# Shaping a minibinder against a PIN domain protein

A tyrosine sits in the middle of this binding site on a PIN domain-containing protein from Bacillota, with hydrophobic side chains beside it and charged ones farther out. Effects on binding are judged by computer from a modelled interface, so neither structures nor outcomes are measured.

Target: MRILIDTNVIMDIIQRREPFFADSYQAFRKAIENDVECLISASAATDIFYILRKAFQSAQKAKDRIEQLSQLVTFADVQSVDIHTALMRSMPDFEDAVVDAVAERNGASYILTRNIKDFAGSSVPAITPTEFLKK

Starting minibinder: MFERDELAHARRVAERAADNGSYLRTVRLFALAGDVLIASFKDPEDRREFQRLLEAAERILRRR

A model of the two together, with the target as the first chain:
Amino acid sequence: MRILIDTNVIMDIIQRREPFFADSYQAFRKAIENDVECLISASAATDIFYILRKAFQSAQKAKDRIEQLSQLVTFADVQSVDIHTALMRSMPDFEDAVVDAVAERNGASYILTRNIKDFAGSSVPAITPTEFLKK
Amino acid sequence: MFERDELAHARRVAERAADNGSYLRTVRLFALAGDVLIASFKDPEDRREFQRLLEAAERILRRR
Repeated sequence: MRILIDTNVIMDIIQRREPFFADSYQAFRKAIENDVECLISASAATDIFYILRKAFQSAQKAKDRIEQLSQLVTFADVQSVDIHTALMRSMPDFEDAVVDAVAERNGASYILTRNIKDFAGSSVPAITPTEFLKK
Repeated sequence: MFERDELAHARRVAERAADNGSYLRTVRLFALAGDVLIASFKDPEDRREFQRLLEAAERILRRR
């Protein structure tokens, strides 16, 4: 099974974002312990770096966390075809439409996200950390 | 409830990571999120125990 993990779920874990931390952490842990292949879009890595660099005030600390993350997830390539696919989607946010396109092309079963509504109209079904924990 | 469950889980990981590949990935998760996990424990004794368990688990990675 493959899942694509929304950036916000990763940031919940790394930055301990309450009240979401516990479910996001436990869902991700369940996935890696049960041999679920975890993807994030490669474009999310630069978003995560930017957030962490500001939080740590250190590029090196941000890079170290990206390296640690890379040992747990696969950074899925973002290709020009994903942009074309995303432009054809009727979704609230273009960035989320690109995430959906990447997930679809990689055969992900779910997009793990806190906000199902952000993925309204997605090709790949969205699932929350709470719902994933019930599986 | 979260703190107790996580402490019990960390004990299992430290005990089993040497011979269970799924728990080796969990040790990598501890490296990623250990600081914030430790901060989640309100009881200082639980925090120290959790920290010791993380360190024990991480030693398993260094032996590899």

That tyrosine, target Y25, meets two helices of the 64-residue binder. Helix 1 supplies binder positions 2 to 9 below, and helix 2 supplies positions 22 to 40. Each mutant is made from the working design, the best binder so far.

## 1. S22G+L37H

Binder S22 hydrogen-bonds to the backbone of target E33, while binder L37 rests against target F21 and Y25. What do glycine and histidine do here?

Predicted affinity decreases sharply. H37 keeps both aromatic neighbours, but G22 makes no lasting contact. Glycine may loosen the helix, and histidine may be too polar for this patch.

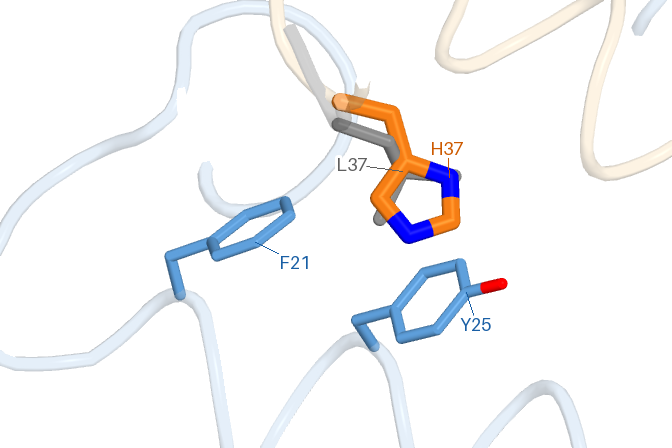
L37H beside target F21 and Y25, with the old side chain gray, the new one orange and target residues blue. In every panel, a dashed line is a polar contact in that particular model; the description keeps to bonds found in a majority of the models.

## 2. A33F+S40A

Binder A33 just reaches target I13 and Y25, and binder S40 hydrogen-bonds to target R16. What if one gains a ring and the other loses its hydroxyl?

Predicted affinity increases greatly, and this becomes the working design. F33 nestles against target I13, Y25 and F28, while A40 meets target F21. The ring probably fills a hydrophobic hollow, though either change could contribute.

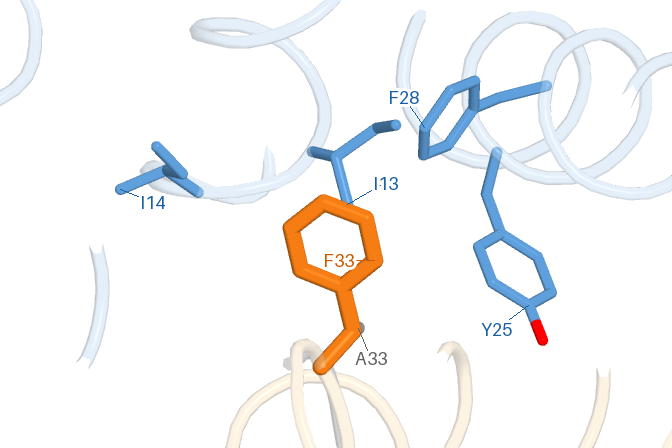
A33F among target I13, I14, Y25 and F28.

## 3. L32F+A39R

Binder L32 lies against target R65, Q68 and L69, and binder A39 against target R16. How do larger side chains fare?

They bring a large decrease in predicted affinity. F32 trades target Q68 for L72, and R39 adds a backbone hydrogen bond to target R16. These contacts do not readily explain the loss.

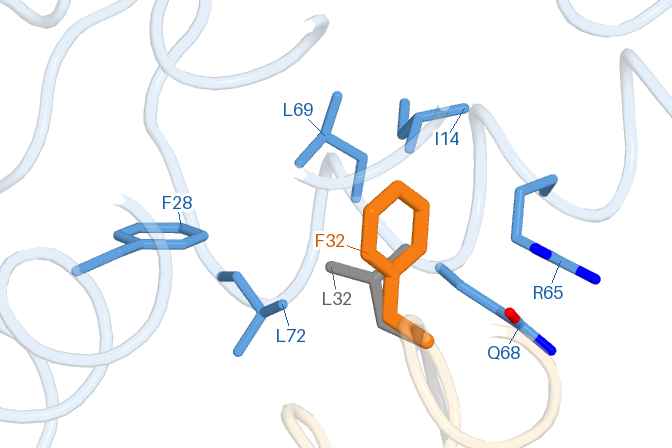
L32F beside target R65, Q68, L69 and L72.

## 4. E6D+L29I

Binder E6 touches target Y25, hydrogen-bonds to Q26 and forms a salt bridge with R29. Binder L29 contacts target Y25, F28, R29 and L72. Do two conservative changes matter?

Yes, predicted affinity decreases. D6 keeps its polar partners but leaves target Y25, I29 adds target I32, and binder F2 loses target A22 and Q26. Helix 1 may sit less snugly.

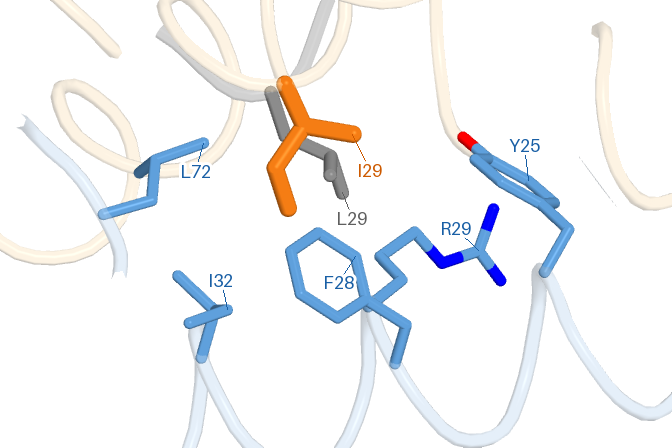
L29I among target Y25, F28, R29, I32 and L72.

## 5. H9I+F33T

Binder H9 hydrogen-bonds to target R29 and E33, and binder F33 sits against target I13, Y25 and F28. What follows when both rings become branched side chains?

Predicted affinity decreases steeply. I9 cannot make those hydrogen bonds, and T33 reaches only target Y25. Both losses plausibly count.

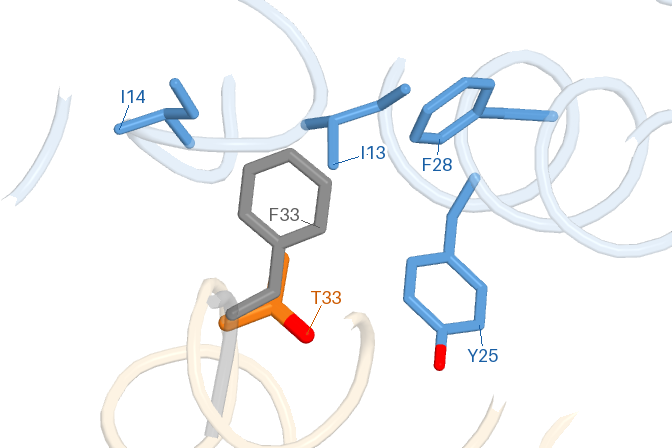
F33T beside target I13, Y25 and F28.

## 6. R25Y+L29H+L32F+F33M

Binder R25 touches target I32 and hydrogen-bonds to the backbone of L72. Binder L29, L32 and F33 cover the surface around target F28 and L69. What happens when all four change?

Predicted affinity decreases greatly, and the binder cannot be placed reliably. A polar histidine in the hydrophobic centre is one suspect, but no single change can be blamed.

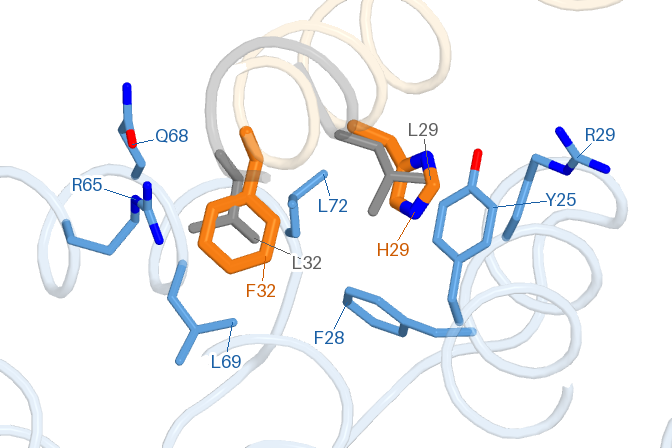
L29H+L32F with target Y25, F28, R65, L69 and L72.

## 7. L32I+D35E+L37Q+A40E

Binder L32 contacts target R65, with which binder D35 forms a salt bridge. Binder L37 and A40 touch target Y25 and F21, respectively. Does a more polar version suit the site?

No trustworthy placement emerges, and predicted affinity decreases sharply. Glutamine and glutamate may be poor partners for the target's aromatic rings.

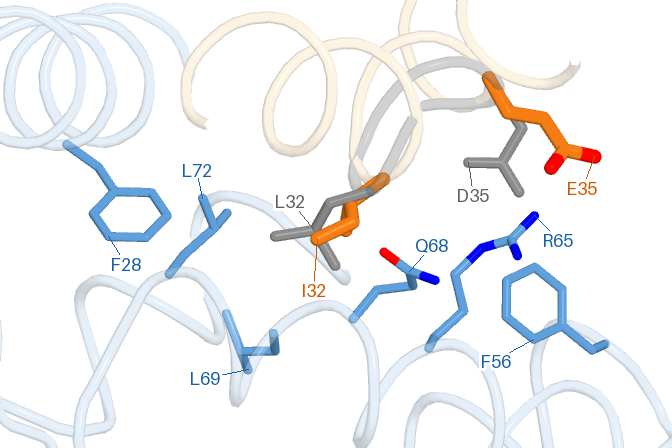
L32I+D35E with target F56, R65, Q68 and L69.

## 8. R25N+T26L+V36F+A39E

Binder R25 and T26 hydrogen-bond to target L72 and E33, respectively. Binder V36 touches target I13, I14, R16 and F21, and binder A39 also meets R16. What comes of remodelling both ends of this face?

The result is a large decrease in predicted affinity. Both hydrogen bonds vanish, and E39 touches target R16 without a salt bridge. F36 keeps target I14 but otherwise turns to L52, A55 and F56, suggesting that it overfills valine's niche.

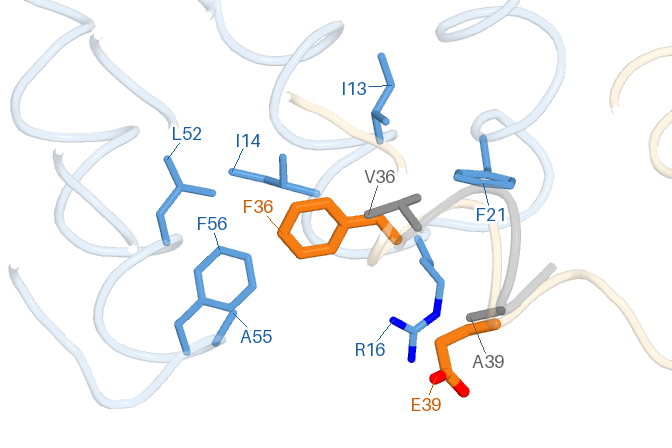
V36F+A39E with target I14, R16, F21, L52 and F56.

## 9. E6V+T26L+F30L+A39R

Binder E6 bonds to target Q26 and R29, and binder T26 to target E33. Binder F30 grazes target Y25, and binder A39 touches target R16. Where do these four changes lead?

Predicted affinity increases, making this the working design. L26 lies against target I32 and E33, while V6 and L30 hardly reach the target. Binder D5 takes over the bonds to target Q26 and R29. That handover and the added hydrophobic contact may offset placing R39 near the like-charged target R16.

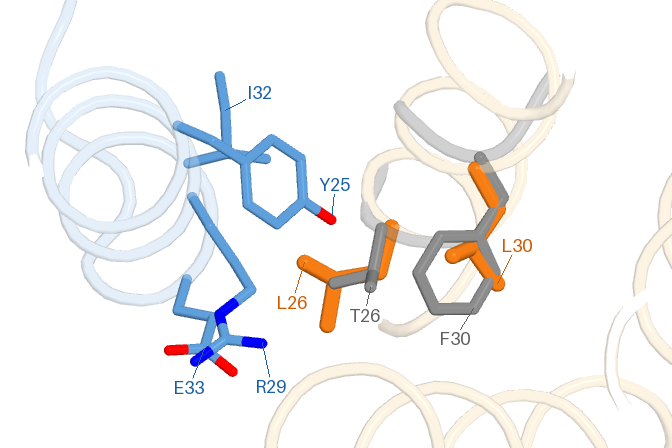
T26L+F30L with target Y25, R29, I32 and E33.

## 10. F2V+R28Q

Binder F2 spans target F21, A22, Y25 and Q26, and binder R28 hydrogen-bonds to target Q71. Will shorter side chains serve?

Predicted affinity decreases. V2 retains only target A22, and Q28 only target L72. Lost aromatic packing and the missing hydrogen bond are both likely costs.

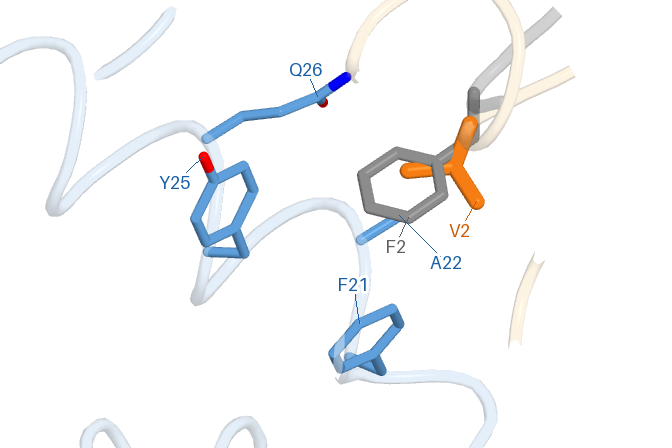
F2V beside target F21, A22, Y25 and Q26.

## 11. L29R+L32H+L37R+A40K

Binder L29, L32 and L37 touch target F28, L69 and Y25, respectively, and binder A40 now only brushes target R16 and F21. How does this surface receive basic side chains?

Predicted affinity decreases greatly, with no dependable bound arrangement. Burying charge against hydrophobic residues is probably costly.

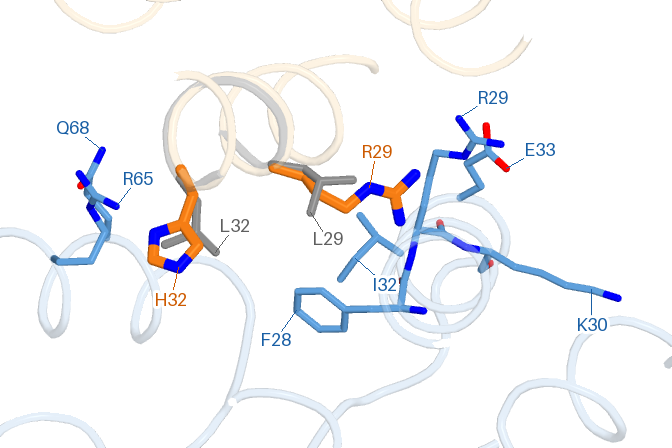
L29R+L32H laid onto the working design's pose, near target F28, R29, R65 and Q68.

## 12. D5W+L29K+L32M+L37Y

Binder D5 bonds to target Q26 and R29, while the same three leucines cover target F28, L69 and Y25. What about two aromatics, a lysine and a methionine?

A steep decrease in predicted affinity follows, and the binder's position is uncertain. Positive charge at binder position 29 recurs as a possible cause, again amid other changes.

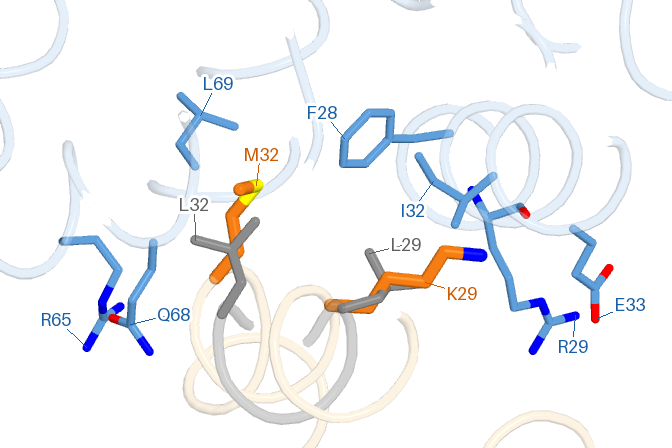
L29K+L32M laid onto the working design's pose, near target F28, R29, R65 and L69.

## 13. D5E+L26F+R39Y+A40N

Binder D5 pairs with target R29, binder L26 touches target I32 and E33, and binder R39 and A40 lie by target R16. What do changes around this rim accomplish?

Predicted affinity decreases sharply. F26 and Y39 keep the same neighbours, and N40 hydrogen-bonds to target R16. E5 loses the salt bridge, which may contribute, but the contacts leave the size of the drop unexplained.

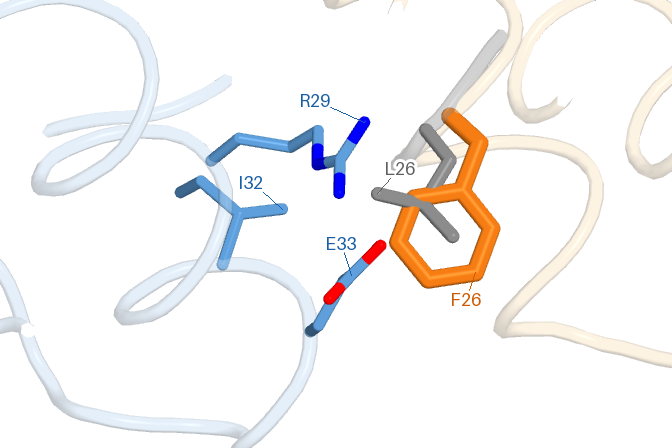
L26F beside target R29, I32 and E33.

## 14. F33A+D35P

Binder F33 contacts target I13, Y25 and F28, and binder D35 pairs with target R65. What if alanine returns, together with a proline?

Predicted affinity decreases. A33 touches only target Y25, and the salt bridge disappears. This fits a role for the phenyl ring, although proline may also distort helix 2.

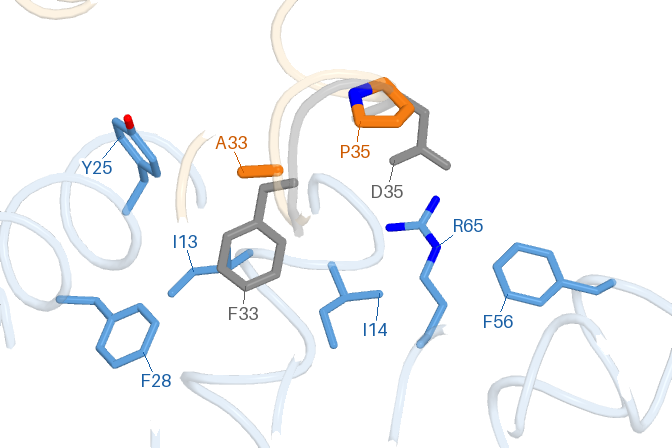
F33A+D35P with target I13, Y25, F28 and R65.

## 15. H9E+L32W

Binder H9 hydrogen-bonds to target E33, and binder L32 meets target R65, Q68 and L69. How do glutamate and tryptophan compare?

The pair decreases predicted affinity. W32 adds target I14 and a hydrogen bond to the backbone of R65. E9 bonds to target Q26 and R29, but binder D5 loses those very bonds, so the two acids may be competing.

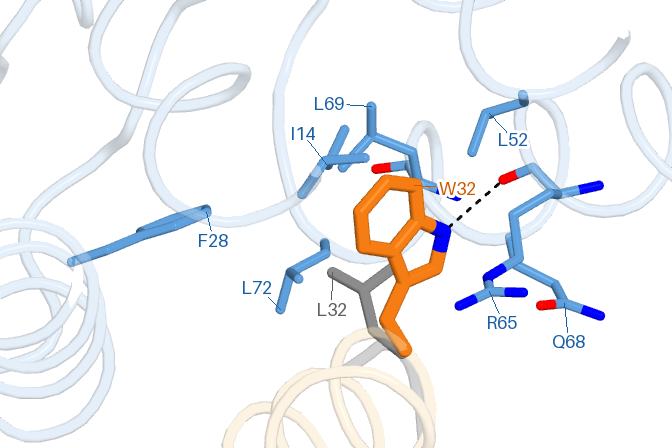
L32W among target I14, R65, Q68 and L69.

## 16. V6L+F33L+V36F+A40I

Binder V6 and A40 skim target Y25 and F21, respectively. Binder F33 meets target I13, Y25 and F28, and binder V36 meets target I14, R16 and F21. What does redistributing hydrophobic bulk do?

Predicted affinity decreases. L6 and I40 make firmer contact, and L33 keeps the ring's partners. F36 again leaves target R16 and F21 for L52 and F56, hinting that valine fits better.

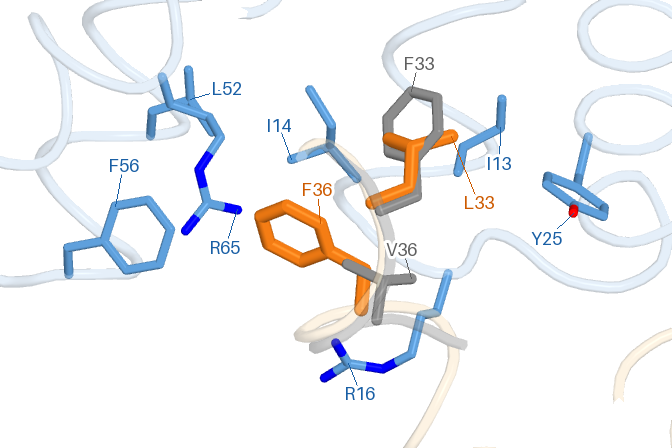
F33L+V36F with target I13, I14, Y25, L52 and F56.

## What this target wants

The best design is mutant 9, which carries E6V+T26L+F30L+A33F+A39R+S40A and has far higher predicted affinity than the start.

Final sequence: MFERDVLAHARRVAERAADNGSYLRLVRLLALFGDVLIRAFKDPEDRREFQRLLEAAERILRRR

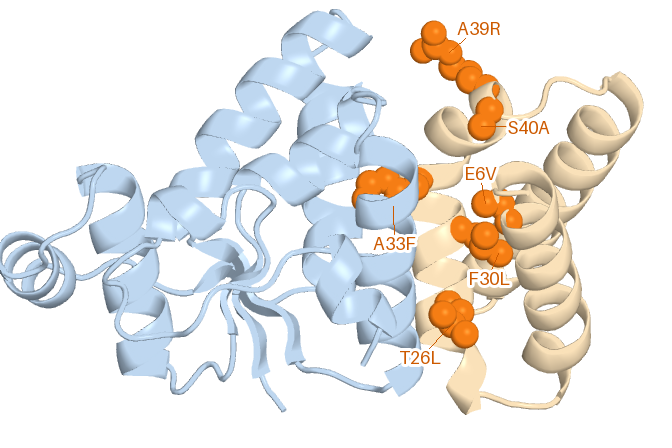
The final complex, with the target pale blue, the binder pale orange and changed side chains as orange spheres.

The predictions favor a hydrophobic stripe along binder helix 2: phenylalanine at 33 against target I13, Y25 and F28, leucines at 26, 29, 32 and 37, a compact valine at 36 and a small residue at 40. From helix 1, an aromatic at position 2 covers target F21 and Y25.

Around that core, they favor polar partners: binder D5 for target Q26 and R29, binder H9 for target E33, binder R28 for target Q71, and binder D35 for target R65.

They disfavor polar or charged residues at binder positions 29 and 37, large rings at 32 and 36, and glycine or proline in helix 2. Since every mutant combines changes, each of these preferences remains an inference.